Biochemist: The target is a lipocalin-like domain-containing protein from Planctomycetia.

Target sequence: MPAEFSNDASLVGCWRVEATDMIEGRTVSLIGGLPGEYVEFTDDGRYRVDLLDRRPSEGPFERVRSDFGPGLNFWIEGLESLITRCLYEIDGDSLTICIAGDYGPRPVAVRRDDDKLWCVKTFRRCERPRRRRK

Starting minibinder: GIEDIIKRLKKLKDEVKNSKDPSEKAVRKFKRDLLDLYFEFQEEDPDPEKEAEAMKLFKKTLKAIEKLAAKN

Structural biologist: Every structure and outcome here comes from comparing computed predictions, not from measurement.

Biochemist: The starting binder is our baseline. Its F41, in helix 2, only grazes target R55. Is F41A a favourable substitution?

Structural biologist: It is predicted to be neutral, so the baseline stays. Alanine makes no lasting contact, which suggests the phenyl ring contributes little in this design.

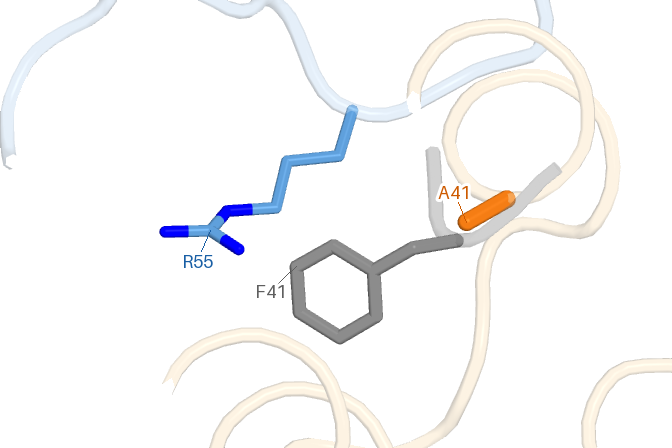
F41A near target R55, with the old side chain gray, the new one orange and target residues blue. Each close-up shows one of several predicted models, with close polar atoms joined by dashes; some don't hold up in repeat predictions, and the text doesn't count them.

Biochemist: Binder F41 and E43 in helix 2 meet target R55 and R54. In helix 3, K59 touches target G78 and E66 hydrogen-bonds to target S81. Would F41G, E43D, K59M and E66R together raise or lower binding?

Structural biologist: Lower it sharply, the prediction says. The binder has no reliable placement, so I cannot single out a culprit.

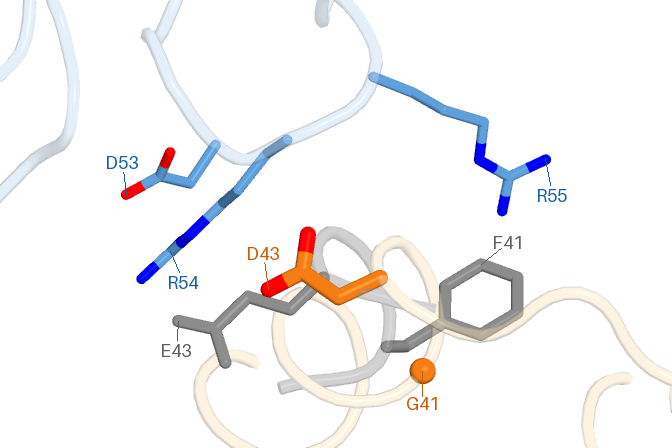
E43D and F41G near target D53, R54 and R55.

Biochemist: If E66L alone replaces the glutamate bonded to target S81, does binding suffer?

Structural biologist: Yes, predicted binding suffers. The binder's position is uncertain, but leucine's side chain cannot form that hydrogen bond, a plausible cause.

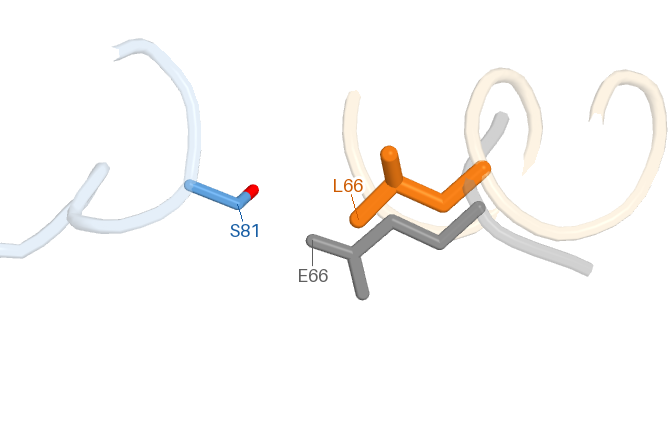
E66L beside target S81.

Biochemist: Binder L35, in helix 2, rests against target L30 and Y103. Is L35E favourable?

Structural biologist: Yes, it is predicted to be favourable, and this becomes the baseline. Glutamate still lies against Y103 and adds a hydrogen bond, probably because its carboxylate suits the tyrosine hydroxyl. Binder R32 also gains a salt bridge to target E24, while binder Y38 loses touch with target L79.

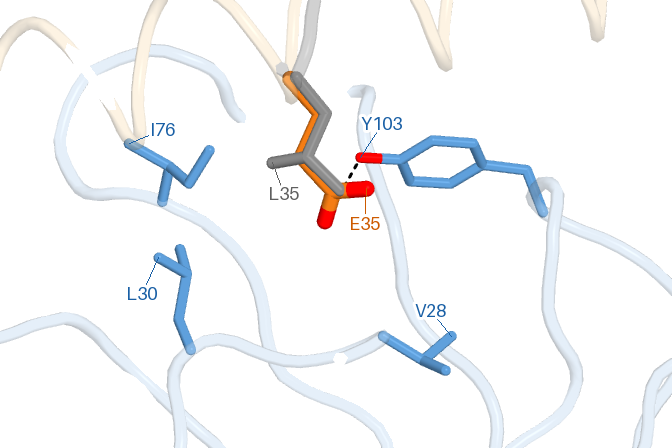
L35E among target V28, L30, I76 and Y103.

Biochemist: Binder K31 in helix 2 touches target L82 and Y103, and the backbone of loop residue E44 bonds to target R55. In helix 3, F58 and E66 meet target L79 and S81. Would K31W, E44W, F58Y and E66N raise or lower binding?

Structural biologist: Lower it greatly, by prediction. No convincing complex emerges. The bulky tryptophans may be hard to accommodate, but their effects cannot be separated from the others.

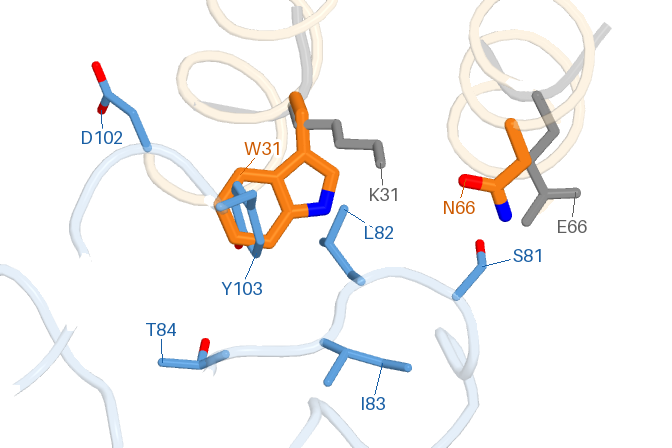
K31W and E66N overlaid on the earlier design's pose, near target S81, L82 and Y103.

Biochemist: Binder P46, in the loop after helix 2, just brushes target R55. Would binding suffer with P46L?

Structural biologist: No, it is expected to hold steady, and we keep proline. Leucine finds no stable partner. Binder F41 and E51 lose their backbone hydrogen bond and salt bridge to R55, so those links may be dispensable here.

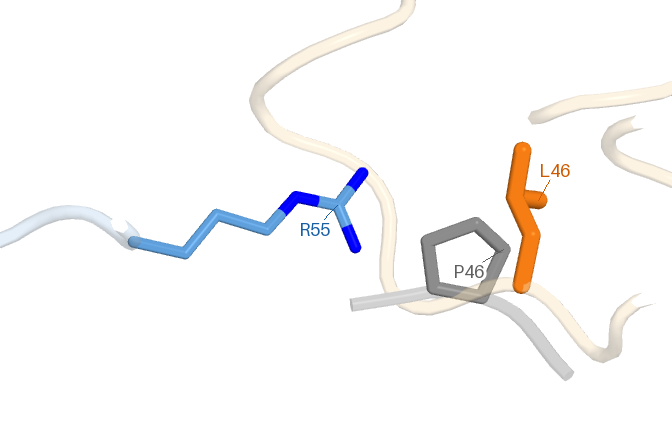
P46L near target R55.

Biochemist: Binder Q42, in helix 2, sits loosely by target R54, R55 and S57. Is Q42L favourable?

Structural biologist: Yes, strongly so in the prediction, making it the new baseline. Leucine nestles against all three, and its backbone hydrogen-bonds to that of R55. Binder F39 gains contact with target L51 and a backbone bond to R54, although binder R32 and F58 let go of target E24 and L79. Arginines have long hydrocarbon stems, and leucine probably settles against them, helping the backbones meet.

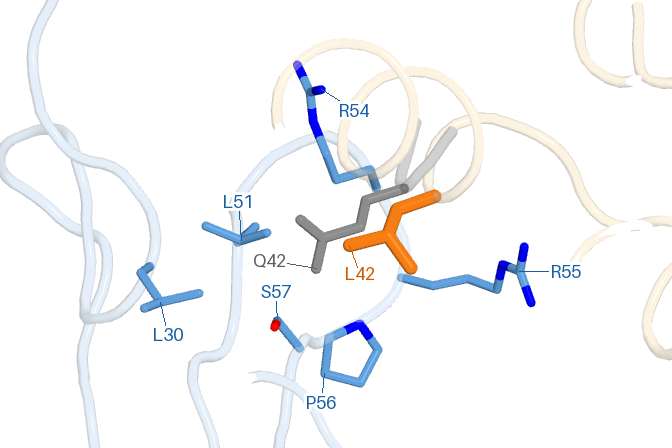
Q42L among target L51, R54, R55 and S57.

Biochemist: Binder E66 now both leans on and hydrogen-bonds to target S81. On this baseline, would E66L raise or lower binding?

Structural biologist: Lower it again, according to the prediction. Leucine still touches S81 but loses the hydrogen bond, suggesting that mere contact is a poor replacement for a polar partner.

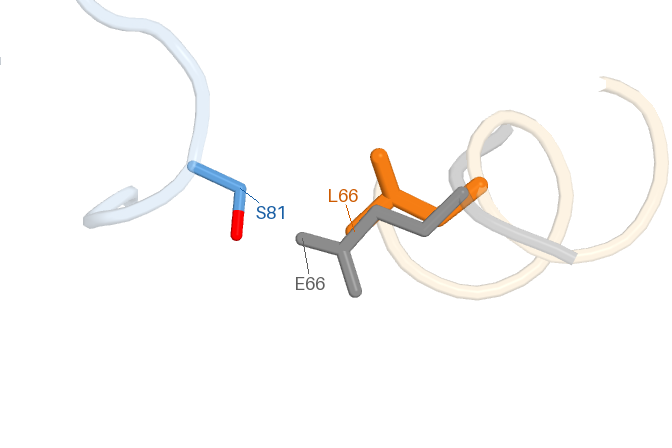
E66L beside target S81.

Biochemist: Along binder helix 2, K31 meets target L82 and Y103, R32 meets target D102 and Y103, L34 skims target L82, and Y38 touches target I76. Would binding suffer with K31T, R32Y, L34M and Y38A?

Structural biologist: Yes, predicted binding suffers badly, with no trustworthy arrangement of the two proteins. Shortening K31 and Y38 could remove useful surface, though any of the substitutions might be responsible.

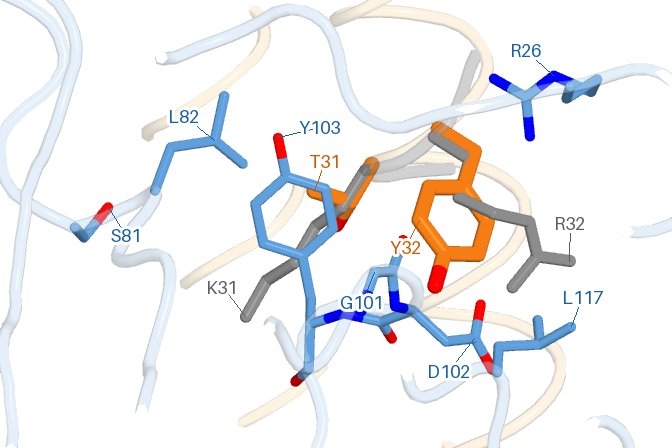
R32Y and K31T overlaid on the earlier design's pose, near target L82, D102 and Y103.

Biochemist: Back at binder E66, the hydrogen-bond partner of target S81, is E66Y favourable?

Structural biologist: No, it is predicted to be very unfavourable. Tyrosine touches S81 and bonds to its backbone, and binder Y38 regains target L79, so the contacts don't explain the large drop. The site may prefer a smaller, acidic side chain.

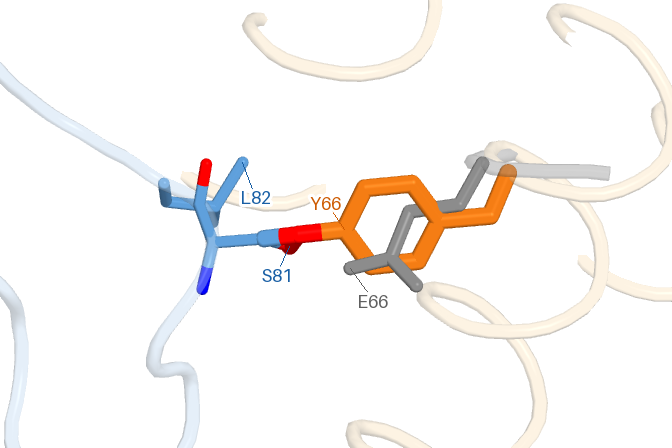
E66Y near target S81 and L82.

Biochemist: Binder F39, in helix 2, touches target S29 and L51, and its backbone bonds to target R54. Would F39L raise or lower binding?

Structural biologist: Raise it, the prediction says, so it joins the baseline. Leucine keeps the backbone bond and lies against target V28 and L30 instead, while binder F58 recovers target L79. A smaller, branched side chain may fit this hydrophobic patch better.

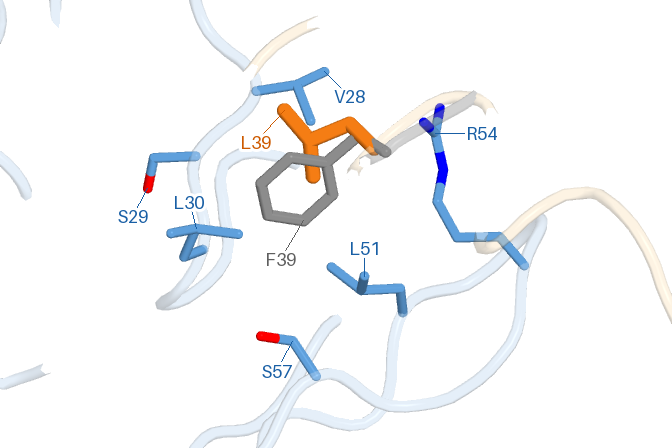
F39L among target V28, S29, L30, L51 and R54.

Biochemist: Binder E43 forms a salt bridge with target R54 but sits near the similarly negative target D53. Would binding suffer with E43M?

Structural biologist: No, computed binding holds steady, and the baseline is unchanged. Methionine still lies along R54. Losing an attraction and a repulsion together may roughly cancel out.

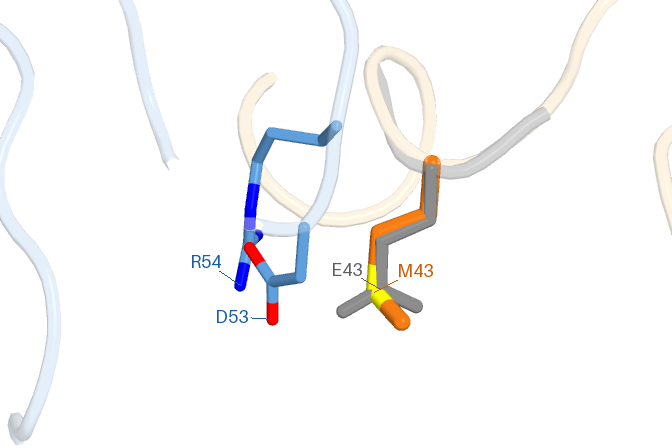
E43M near target D53 and R54.

Biochemist: Target R55 has a backbone hydrogen bond from binder F41 and a salt bridge from E51 in helix 3. Binder F58 touches target L79, and binder E66 bonds to target S81. Are F41Y, E51K, F58L and E66D favourable together?

Structural biologist: Yes, the set is predicted to be favourable, and all four carry forward. Y41 keeps the backbone bond and now rests against R55, while D66 preserves the bond to S81. Binder Y38 gains a hydrogen bond to target S57 as binder L42 leaves it, and binder R32 reaches target L117. Yet K51 puts a positive charge by R55, and L58 hardly reaches L79, so the gains may be covering some costs.

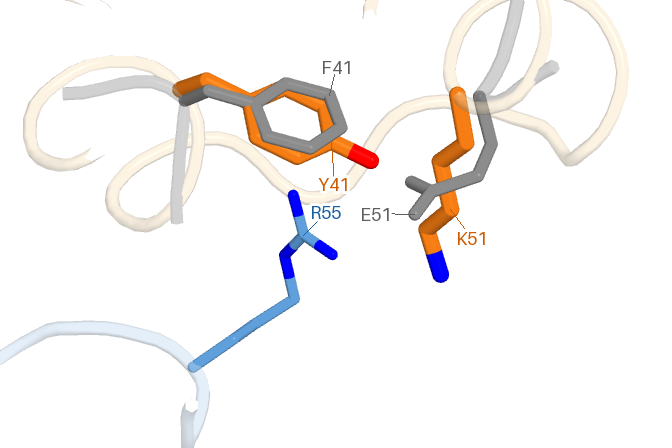
F41Y and E51K around target R55.

Biochemist: Binder K31 touches target L82 and Y103, L42 holds target R54 and R55, and E43 pairs with R54. In helix 3, L62 meets target L79, S81 and L82. Would K31Y, L42Q, E43A and L62I raise or lower binding?

Structural biologist: They are expected to lower it steeply, and the binder cannot be placed with confidence. Undoing the helpful leucine at 42 is a reasonable suspect, but this design doesn't isolate it.

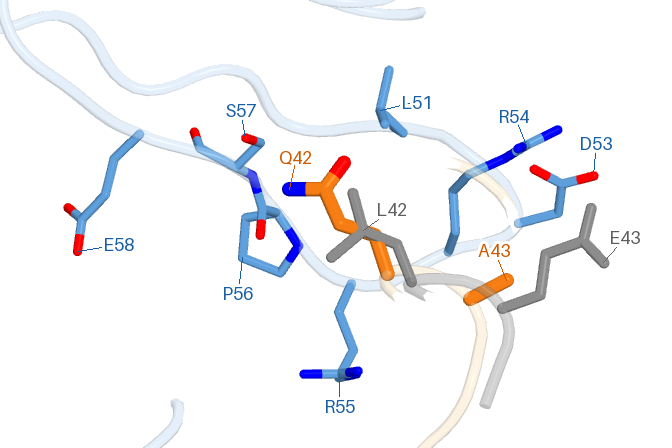
L42Q and E43A overlaid on the earlier design's pose, near target D53, R54, R55 and S57.

Biochemist: Binder K59, in helix 3, lies across target G78 and L79. Would binding suffer with K59L?

Structural biologist: Yes, modelled binding suffers severely. Leucine retains only L79, and binder R28 in helix 2 loses its salt bridge to target D102 and its contacts with target Y103 and G104. Lysine's reach may help seat the whole binder.

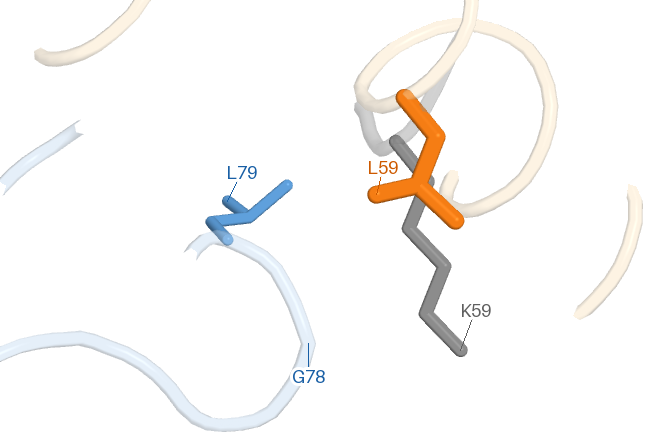
K59L beside target G78 and L79.

Biochemist: Binder Y41 rests against target R55 and bonds to it through the backbone. Is Y41L favourable?

Structural biologist: No, it is predicted to be highly unfavourable. Leucine has no persistent contact, and binder R28 loses the same partners again. New salt bridges from binder R32 and D45 to target D102 and R55 apparently fail to compensate. Since F41A is neutral in the starting design, tyrosine may offer something phenylalanine lacks, or the position may matter more in this baseline.

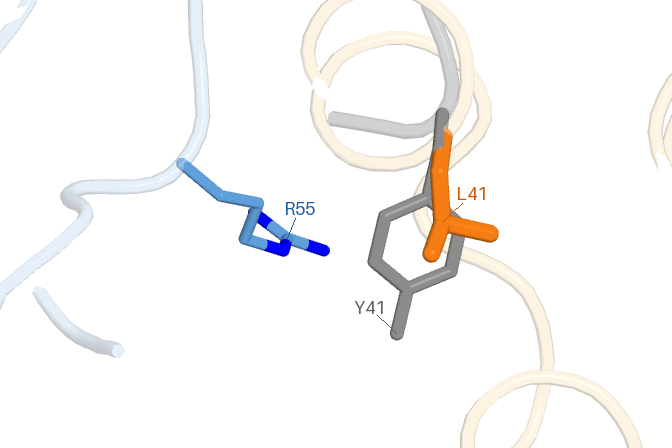
Y41L near target R55.

Biochemist: Y41F removes only the hydroxyl from that ring beside target R55. Would it raise or lower binding?

Structural biologist: Lower it, by prediction, though less than leucine does. Phenylalanine keeps the backbone bond but no longer presses against R55. Binder R28 and R32 lose target Y103, and R32 also loses target L117. I infer that ring and hydroxyl both help here.

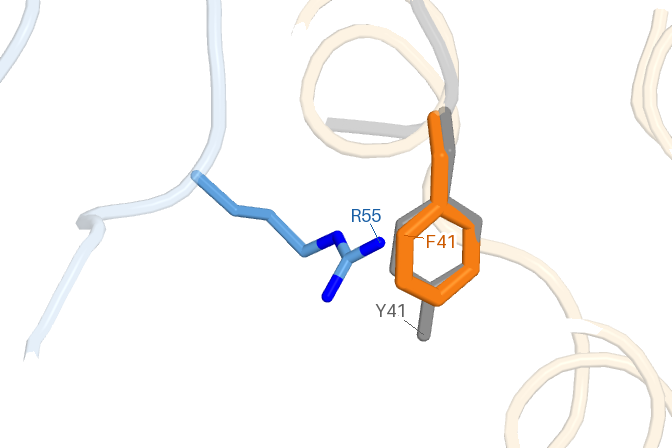
Y41F near target R55.

Biochemist: Binder D36, in helix 2, forms a salt bridge with target R26. Would binding suffer with D36K?

Structural biologist: Yes, it is expected to suffer, so aspartate stays. Lysine finds no regular partner, and giving up the attraction to the positive R26 is the likely cost.

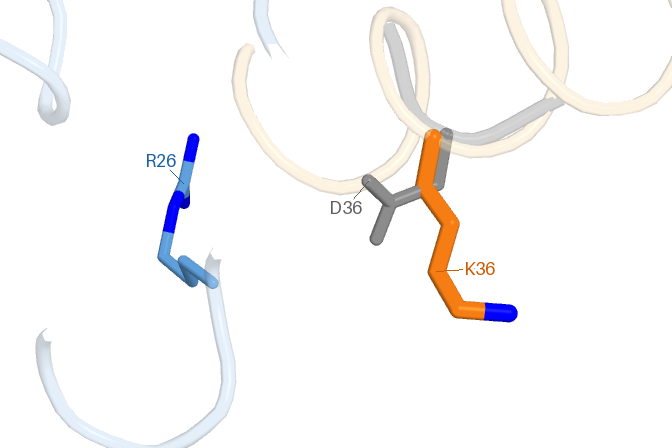
D36K near target R26.

Biochemist: Which design is best overall?

Structural biologist: The one carrying L35E, F39L, F41Y, Q42L, E51K, F58L and E66D. It is predicted to bind far better than the start, with a confidently modelled interface.

Final sequence: GIEDIIKRLKKLKDEVKNSKDPSEKAVRKFKRDLEDLYLEYLEEDPDPEKKAEAMKLLKKTLKAIDKLAAKN

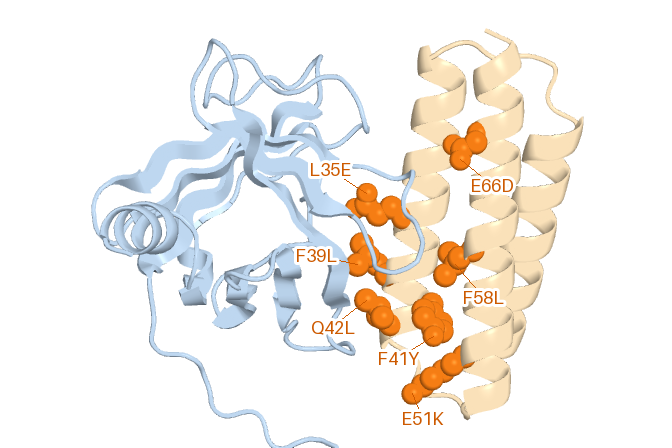
The whole final complex, with the target pale blue, the binder pale orange and side chains that differ from the start as orange spheres.

Biochemist: What does this target want from a binder?

Structural biologist: The predictions favour an interface carried mainly by helix 2. It wants leucine at 42 against target R54 and R55, tyrosine at 41 beside R55, and leucine at 39 by target L30. Acidic side chains suit 35 and 36, where they pair with target Y103 and R26. Binder R28, K31, R32 and Y38, with L62 in helix 3, supply further contacts, though none is changed alone.

In helix 3, the predictions favour lysine at 59 across target G78 and L79, and glutamate or aspartate at 66 to hydrogen-bond with target S81. They argue against leucine or tyrosine at 66, leucine at 59, lysine at 36, and trading the tyrosine at 41 for leucine or phenylalanine.